The target is peptide deformylase from Thermomicrobium roseum, an enzyme that removes the formyl group from the start of newly made proteins. The site is a mix of strands, loops and helices, with both charged and hydrophobic side chains, and the binder is a nanobody (VHH). All the complexes here are modeled and the binding outcomes predicted from them, with nothing measured.

Target sequence: MAVRTIITEGDPRLRQKAIRIRVVDEEVRQLARDLWDTVRAARGLGLAAPQIGVLRRIIVVAIPPDYVEEGDPGVELTLINPEIVRASGRQVGLEGCLSIPGWYGEVPRSMHVTVKALDLDGREVRVKGSGLLARVLQHEIDHLEGILFVDRIEDRSTLRYIPDEEEETAEAATGT

Starting nanobody: EVQLVESGGGVVQPGRSLRLSCAASGFTLSNYYMHWVRQAPGKGLEWIGNIRLSGTTDYNPSLKSLVTISRDDSTNTLYLQMNSLRAEDTAIYYCARERPNISPRRRFDYWGKGTLVTVSS

Modelled complex:
């Protein structure tokens, strides 16, 4: 169990294709635990193995229950060899990346996706995602191809940097 | 310090138009997705729409023909234009700042205190 160093833009591994996982063994299960420890420590919505310097085709999705509208139960997924097998619709929204700290921009994505993958037991699963889940899935699967969100920005003038001092410091009227 | 202050609410007759303002300070509006949200008496929050970094707007489909969101970057002010007002448009109207998706915290990190619009004959 370990929080791993997240590599940042400039590291060539972020631009390489990840290798398929042939067998879901204890090494793969340990990698999944490291990804989970790392994404939780960094408070990310997802993480792909290339972002910790491991060129294997595994991602985690960590959407918390109260990230979206009230009552959303959230989503936690570990997906091995994930592949988008269906995509439809269009959305535009903000994305950032743990490997490009402080930067964000407008990224078009499909509104709906179906992802085929293996779970940690090596069994095939199909995940249908819309909206934010579809966005996170597409973002993390791109990492397995060496693609970063900045590559997907259609309007480059939307790429911005936010200084750390703008972190949440004020009261919000949540629940009122 | 970040502040959002809505103004322009009040009592209006059905069929009229009204423009609400949201003055922002402590940050640059064009670096964030900004939203309008309303809450009618006894109901939950209803999303009206947003304005993207680029100035492109997205709207709740049920309200799309009735509202227009705009932004004046020189005064750091967000606007909501509402037309053909109906009794069901009576609500408290809020502007809200979307957290850039860096942390899995709340979607909207700052809210104004709201401005009341009452549509009444």
């Amino acid at each position: 169990m370990a929080v791993r160093t997240i590599i940042t833009e400039g590291d060539p591994r972020l631009r390489q294709k990840a290798i398929r996982i042939r067998v879901v063994d204890e090494e793969v299960r340990q990698l999944a635990r490291d990804l989970w420890d790392t994404v939780r420590a960094a408070r990310g919505l997802g993480l792909a193995a290339p972002q910790i310097g491991v060129l294997r085709r595994i991602i985690v999705v960590a959407i918390p229950p109260d990230y979206v509208e009230e009552g959303d139960p959230g989503v936690e997924l570990t997906l091995i060899n994930p592949e988008i097998v269906r995509a439809s619709g269009r959305q535009v929204g903000l994305e950032g990346c743990l490997s490009i700290p402080g930067w964000y921009g407008e990224v078009p994505r499909s509104m709906h996706v179906t992802v085929k993958a293996l779970d940690l037991d090596g069994r095939e699963v199909r995940v249908k995602g819309s909206g934010l889940l579809a966005r996170v899935l597409q973002h993390e699967i791109d990492h397995l191809e060496g693609i970063l969100f900045v590559d997907r920005i259609e309007d480059r003038s939307t790429l911005r940097y936010i200084p750390d001092e703008e972190e949440e410091t004020a009261e919000a009227a949540t629940g009122t | 310090e970040v502040q959002l202050v809505e103004s322009g609410g009040g009592v209006v007759q059905p069929g009229r138009s009204l423009r609400l303002s949201c003055a922002a300070s402590g940050f640059t509006l064009s670096n964030y997705y900004m939203h309008w949200v309303r809450q009618a008496p006894g109901k939950g929050l209803e999303w009206i729409g947003n304005i993207r970094l680029s100035g492109t707007t997205d709207y709740n489909p049920s309200l799309k023909s009735l509202v227009t969101i705009s932004r004046d970057d020189s005064t750091n002010t967000l606007y909501l234009q509402m037309n053909s007002l109906r009794a069901e448009d009576t609500a408290i109207y809020y502007c809200a700042r979307e957290r850039p998706n860096i942390s899995p915290r709340r979607r909207f990190d700052y809210w104004g205190k709201g401005t009341l619009v009452t549509v009444s004959s």

Numbering runs sequentially along each chain, without an antibody scheme. Each design mutates the incumbent, meaning the best design so far, and is compared with it.

## Design 1: positions 53 and 105

The mutations are leucine 53 to phenylalanine in CDR2 and arginine 105 to isoleucine in CDR3. Leu53 rests against target Leu94, Tyr104, Glu106, Thr158 and Arg160, while Arg105 lies against the like-charged target Arg43. The prediction for this pair vs. the incumbent: weaker.

The pose shifts, Phe53 loses target Tyr104 and a backbone hydrogen bond to Glu106, and Ile105 only grazes target Pro64. The ring may fit poorly, but this design cannot separate the two mutations.

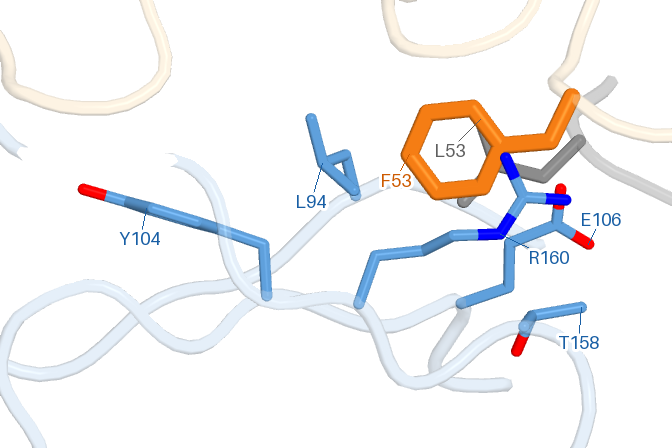
Leucine 53 (gray) to phenylalanine (orange), with target Leu94, Tyr104, Glu106, Thr158 and Arg160 in blue. These views use one predicted model apiece and draw its polar contacts as dashes; a bond that most other predictions lack is treated as absent in the text.

## Design 2: position 105

Arginine 105 to isoleucine, alone, removes the positive charge beside target Arg43. Versus the incumbent, this variant is predicted to be an equally good binder.

In a shifted pose, Ile105 touches target Arg43 and Pro64 and bonds to the Arg43 backbone, but binder Ser30 and Leu53 lose target Arg160. Gains and losses may cancel. The tie points to Phe53 as the likely problem in design 1.

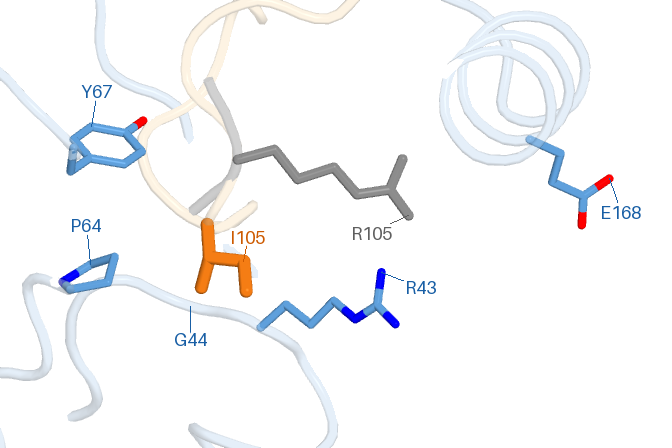
Arginine 105 to isoleucine, near target Arg43 and Pro64.

## Design 3: positions 31 and 53

Asparagine 31 to aspartate in CDR1 comes with leucine 53 to histidine. Asn31 hydrogen-bonds to target Tyr104 and Arg160, both of which Leu53 also touches. In terms of predicted binding, this is a large step backward from the incumbent.

No reliable pose emerges, so contacts cannot explain the loss, and neither mutation can be singled out.

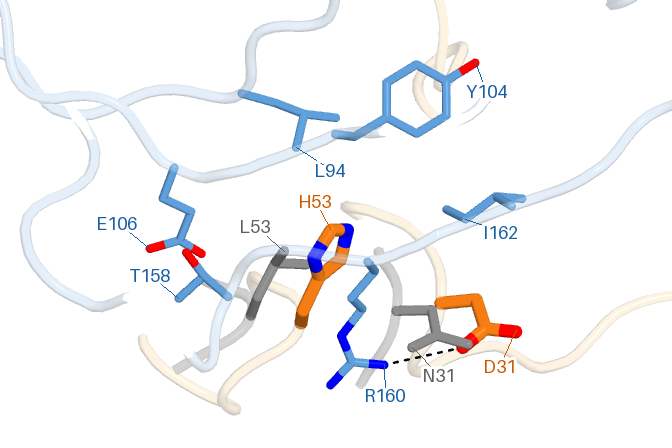
Asparagine 31 to aspartate and leucine 53 to histidine, with target Leu94, Tyr104 and Arg160.

## Design 4: position 52

Arginine 52 to tryptophan changes a CDR2 residue lying against target Val92 and Glu106. The variant is expected to bind far less strongly than the incumbent.

The binder cannot be placed with confidence. Possibly a flexible, positive side chain suits the spot beside that glutamate better than a bulky, rigid ring.

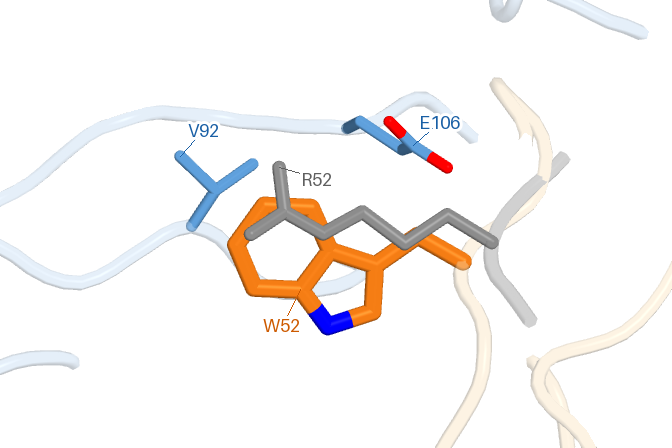
Arginine 52 to tryptophan, beside target Val92 and Glu106.

## Design 5: position 98

Glutamate 98 to methionine alters a CDR3 residue that only brushes target Leu94. Predicted binding worsens.

The pose is uncertain, leaving no new contacts to interpret. The glutamate might support the loop's shape, but that is a guess.

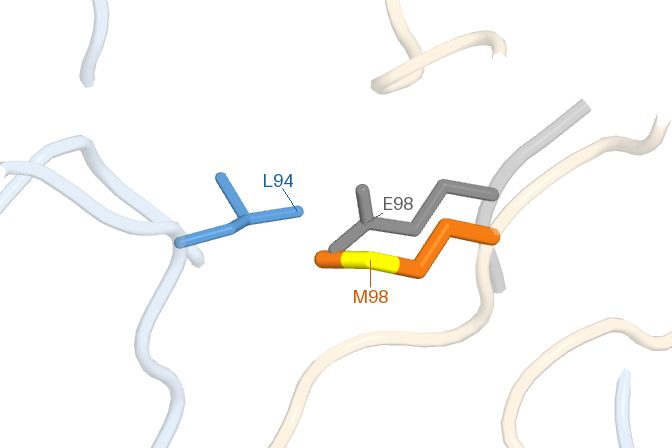
Glutamate 98 to methionine, with target Leu94.

## Design 6: positions 101 and 102

Asparagine 101 to glycine is paired with isoleucine 102 to leucine in CDR3. Asn101 skims target Tyr67 and Gly96, and Ile102 has no consistent contact. The prediction for this pair vs. the incumbent: slightly stronger. Both mutations carry forward.

The pose shifts, Leu102 settles against target Leu45 and Glu95, and the backbone of binder Ser103 bonds to target Tyr67. Glycine's flexibility may let the leucine reach a hydrophobic partner, though neither mutation is tested alone.

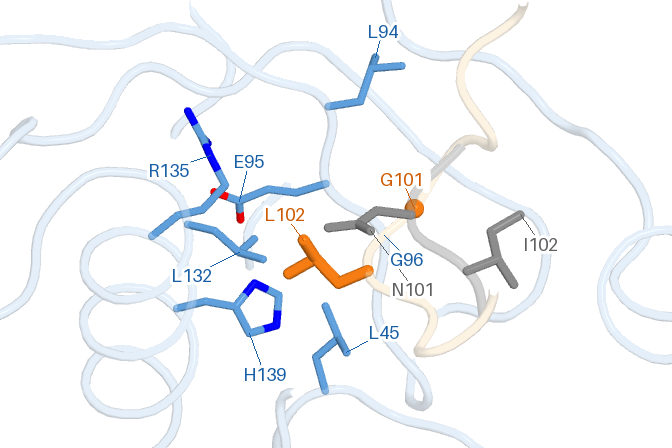
Asparagine 101 to glycine and isoleucine 102 to leucine near target Leu45, Glu95 and Gly96, with the old binder laid onto the new pose.

## Design 7: positions 53 and 104

Here leucine 53 to tyrosine joins proline 104 to glutamine. Leu53 touches target Leu94, Glu106, Thr158 and Arg160, while Pro104, in CDR3, covers target Arg43, Gly44, Leu45 and Pro64. Versus the incumbent, the variant is modeled as an equally good binder, and it is not kept.

Gln104 hydrogen-bonds to the target backbone at Arg43, Gly44 and Ala62, but Tyr53 loses the backbone bond to target Glu106, as Phe53 did. A gain at one position may be masking a loss at the other.

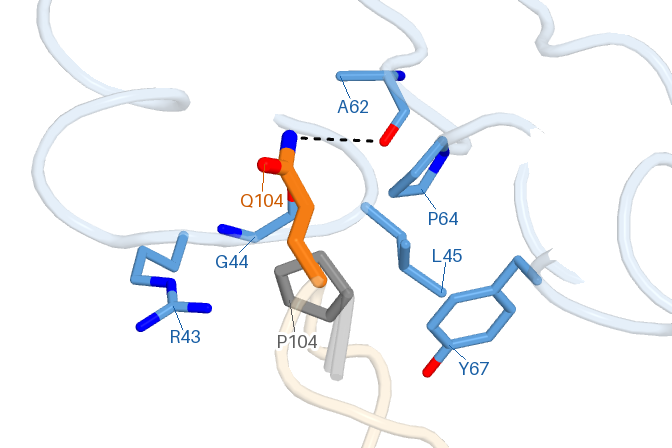
Proline 104 to glutamine, with target Arg43, Gly44 and Ala62.

## Design 8: position 100

Proline 100 to leucine changes the CDR3 residue resting on target Tyr104 and Ile162. In terms of predicted binding, this is neither a gain nor a loss, so proline stays.

Leu100 keeps both partners. Elsewhere, binder Arg99 gains a salt bridge to target Glu166 and binder Asn31 loses its bond to target Tyr104, part of what looks like an even trade.

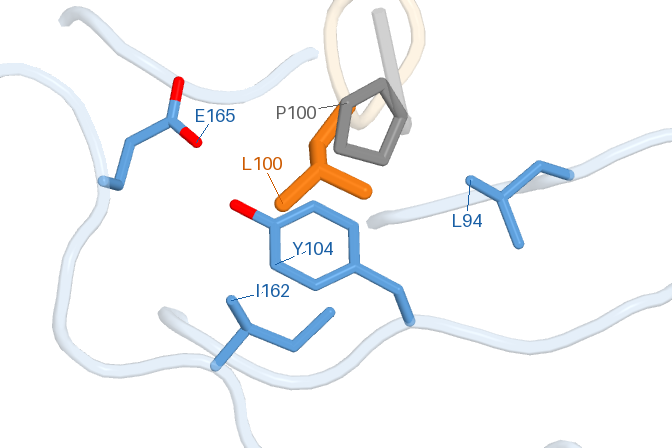
Proline 100 to leucine, against target Tyr104 and Ile162.

## Design 9: position 104

Proline 104 to valine replaces the ring that sits on target Arg43, Gly44, Leu45 and Pro64. The variant is predicted to bind more strongly and becomes the incumbent.

Backbone-to-backbone hydrogen bonds now join Val104 to target Arg43 and binder Leu102 to target Leu45, and binder Ser103 also bonds to the Arg43 backbone. Proline has no amide hydrogen to donate, so replacing it probably lets the two loops pair up.

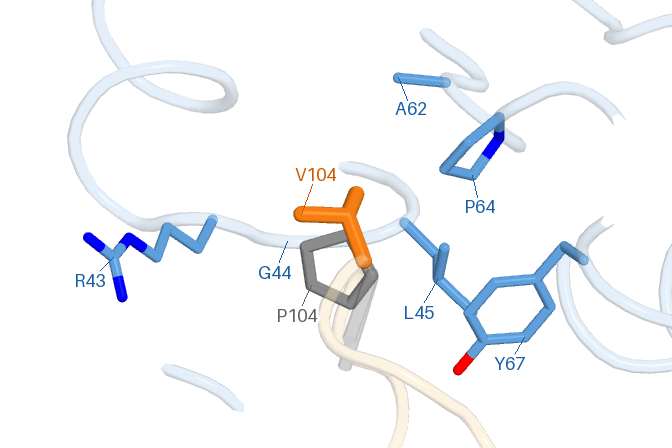
Proline 104 to valine, alongside target Arg43, Leu45 and Pro64.

## Design 10: positions 104 and 105

Valine 104 to aspartate comes with arginine 105 to proline. Val104 touches target Arg43, Leu45 and Pro64, while Arg105 lies on target Arg43 and forms salt bridges with target Asp164 and Glu166. Computed binding worsens.

Asp104 keeps the backbone bond to target Arg43 but sits near the like-charged target Glu167. Pro105 touches target Arg43 and Pro64 and cannot form the salt bridges. Repulsion or a stiffened loop could be responsible.

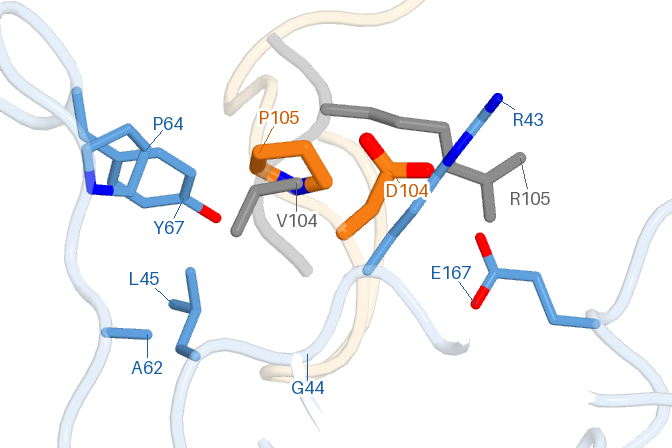
Valine 104 to aspartate and arginine 105 to proline, with target Arg43, Pro64 and Glu167.

## Design 11: position 100

Proline 100 to leucine is now made with Val104 in place, where the proline still touches target Tyr104 and Ile162. The prediction for leucine vs. the incumbent: weaker.

Leu100 has the same partners, while binder Arg105 slips off target Arg43. The contacts explain little, though proline's rigidity may matter more once the loop pairs with the target backbone.

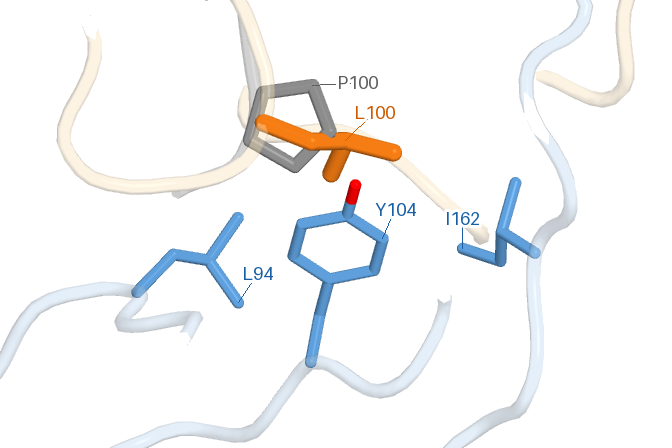
Proline 100 to leucine, with target Leu94, Tyr104 and Ile162.

## Design 12: position 105

Arginine 105 to aspartate reverses a charge that sits beside target Arg43 and pairs with target Asp164 and Glu166. Versus the incumbent, this variant is expected to be an equally good binder, and arginine stays.

Asp105 forms a salt bridge with target Arg43 and gives up the acidic partners. With both charges nearby on the target, either sign seems to bring a benefit and a cost.

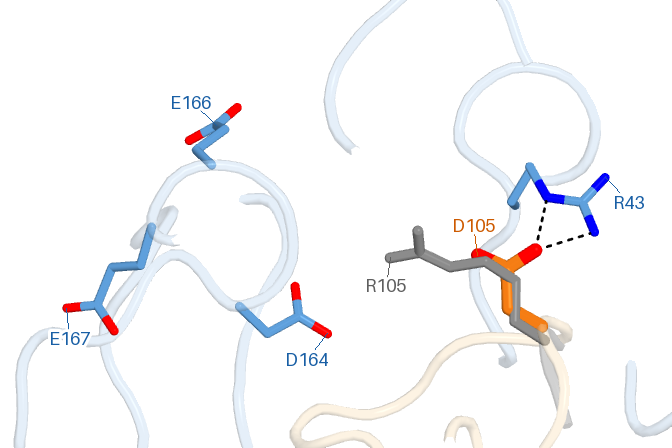
Arginine 105 to aspartate, among target Arg43, Asp164 and Glu166.

## Design 13: position 107

Arginine 107 to alanine shortens a CDR3 side chain that leans on target Tyr67. In terms of modeled binding, this is a step backward from the incumbent.

Ala107 still touches the tyrosine, but a methyl group probably covers the ring less well than a long arginine. Binder Ser30 also loses its bond to target Arg160.

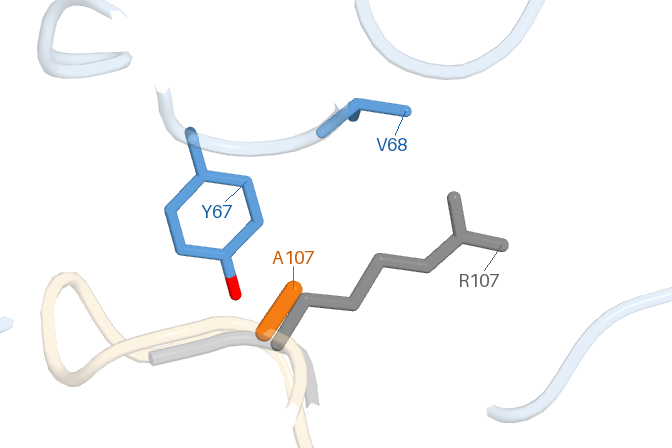
Arginine 107 to alanine, by target Tyr67 and Val68.

## Design 14: position 103

Serine 103 to isoleucine changes a residue that bonds to the target Arg43 backbone through its hydroxyl and to target Tyr67 through its own backbone. The variant is predicted to bind less strongly.

Ile103 retains only the bond to Tyr67, and some CDR1 and CDR2 contacts drop away. The small, polar serine probably helps fasten CDR3 to the target loop.

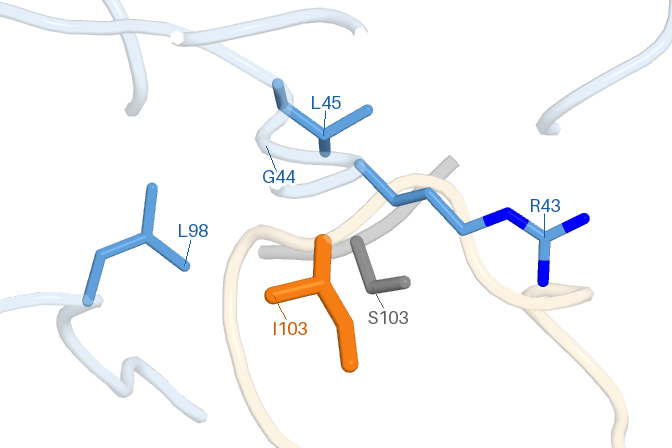
Serine 103 to isoleucine, near target Arg43, Gly44 and Leu45.

## Design 15: position 104

Valine 104 to aspartate, alone this time, replaces the side chain touching target Arg43, Leu45 and Pro64. Predicted binding improves, and this becomes the incumbent.

Asp104 lets go of target Leu45 but keeps the backbone bond to target Arg43 and adds a salt bridge with it, the likely source of the gain. Design 10 differs only by Pro105, which implicates that proline in its loss.

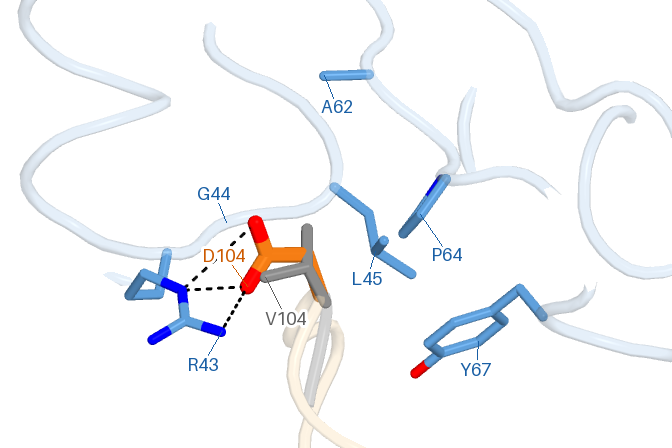
Valine 104 to aspartate, with target Arg43, Leu45 and Pro64.

## Design 16: positions 102 and 104

Leucine 102 to phenylalanine accompanies aspartate 104 to glycine. Leu102 nestles against target Leu45, Glu95 and His139, while Asp104 pairs with target Arg43 and touches Pro64. The prediction for this pair vs. the incumbent: equivalent. Neither mutation is kept.

In a shifted pose, Phe102 additionally reaches target Arg135 and Val136, while Gly104 retains only its backbone bond. The extra packing may offset the lost salt bridge.

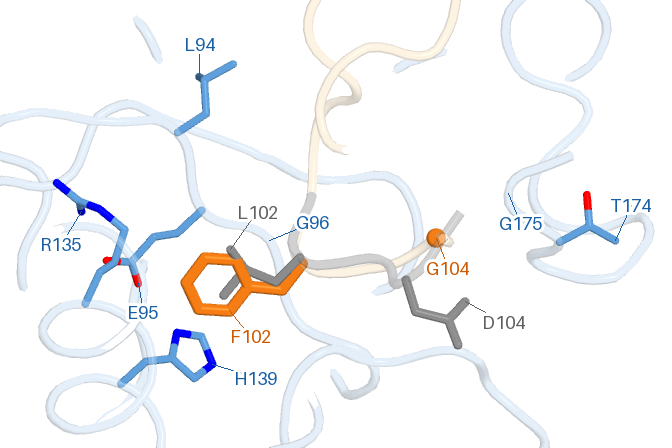
Leucine 102 to phenylalanine and aspartate 104 to glycine, with target Glu95, Arg135 and His139.

## Design 17: position 100

Proline 100 to leucine is made on the Asp104 incumbent, where the proline rests on target Tyr104. Versus the incumbent, this variant is predicted to be the weaker binder.

Leu100 adds target Ile162 and Glu165, so lost contacts do not explain the result. Again, proline may be helping to hold the paired loop in shape.

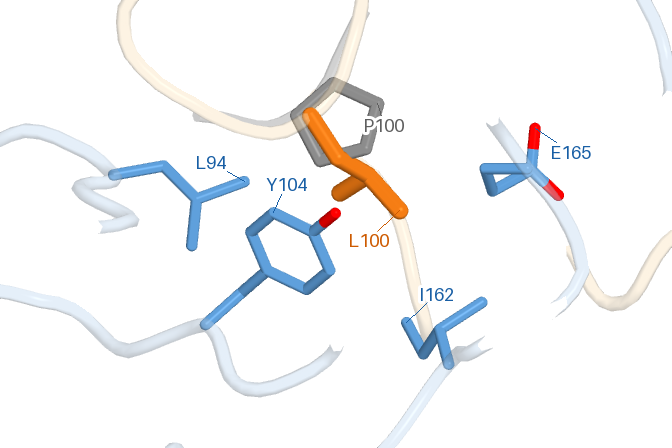
Proline 100 to leucine, beside target Tyr104, Ile162 and Glu165.

## Design 18: position 56

Threonine 56 to serine trims a CDR2 residue with no lasting target contact. In terms of computed binding, this is neither a gain nor a loss, and threonine stays.

Ser56 does not engage the target either, which probably explains why the missing methyl group matters so little.

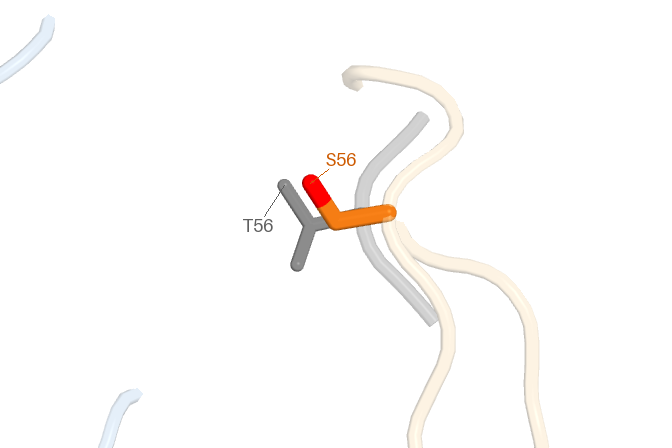
Threonine 56 to serine, with no target residue close enough to draw.

## Design 19: position 104

Aspartate 104 to tyrosine replaces the side chain that touches target Pro64 and forms a salt bridge with target Arg43. The variant is expected to bind far less strongly.

The new tyrosine keeps the backbone bond and touches target Arg43, Gly44 and Pro64, but the salt bridge is gone. Binder Leu102 also loses target Glu95, and binder Ser103 its bond to target Arg43. Since smaller uncharged residues are tolerated here, the ring's bulk probably adds to the damage by displacing its neighbors.

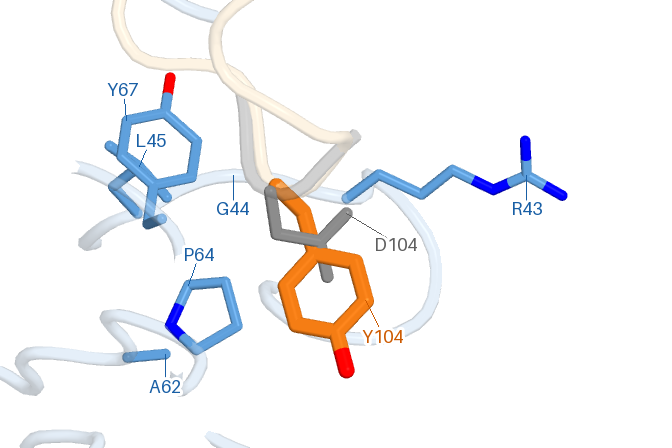
Aspartate 104 to tyrosine, with target Arg43, Gly44 and Pro64.

## What the predictions favor

The best overall is design 15, predicted to bind far more strongly than the start, with a confidently modeled interface. It carries asparagine 101 to glycine, isoleucine 102 to leucine and proline 104 to aspartate.

Final nanobody: EVQLVESGGGVVQPGRSLRLSCAASGFTLSNYYMHWVRQAPGKGLEWIGNIRLSGTTDYNPSLKSLVTISRDDSTNTLYLQMNSLRAEDTAIYYCARERPGLSDRRRFDYWGKGTLVTVSS

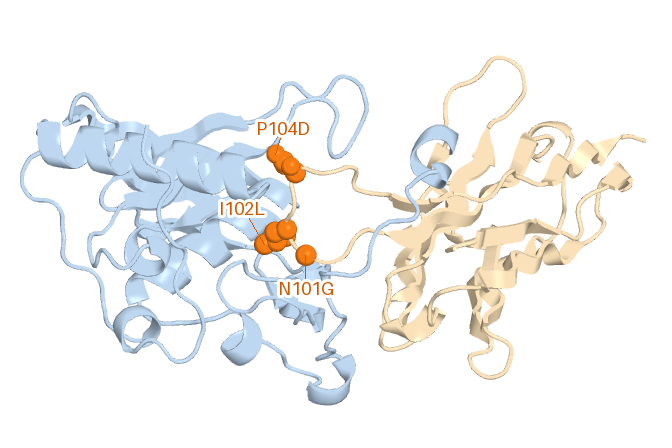
The final complex, with the target pale blue, the binder pale orange and the side chains that differ from the start as orange spheres.

The predictions favor a CDR3 that pairs its backbone with target Arg43 and Leu45. Binder position 104 does best with a free backbone amide and a compact side chain, especially an aspartate facing target Arg43. Around it, the favored binder residues are a small hydrogen-bonding serine at 103, a hydrophobic leucine at 102 together with glycine at 101, a rigid proline at 100 and a long arginine at 107 over target Tyr67.

On the other side of the interface, the models favor keeping binder Ser30 and Asn31 bonded to target Arg160, binder Tyr33 and Leu53 on target Leu94, and binder Arg52 beside target Glu106. Binder position 105 tolerates either charge or isoleucine, and 56 accepts serine.

The predictions argue against tryptophan at binder position 52, methionine at 98, leucine at 100, isoleucine at 103, alanine at 107 and tyrosine at 104. Aromatic rings at 53 and proline at 105 also look unfavorable, although that evidence comes from paired mutations.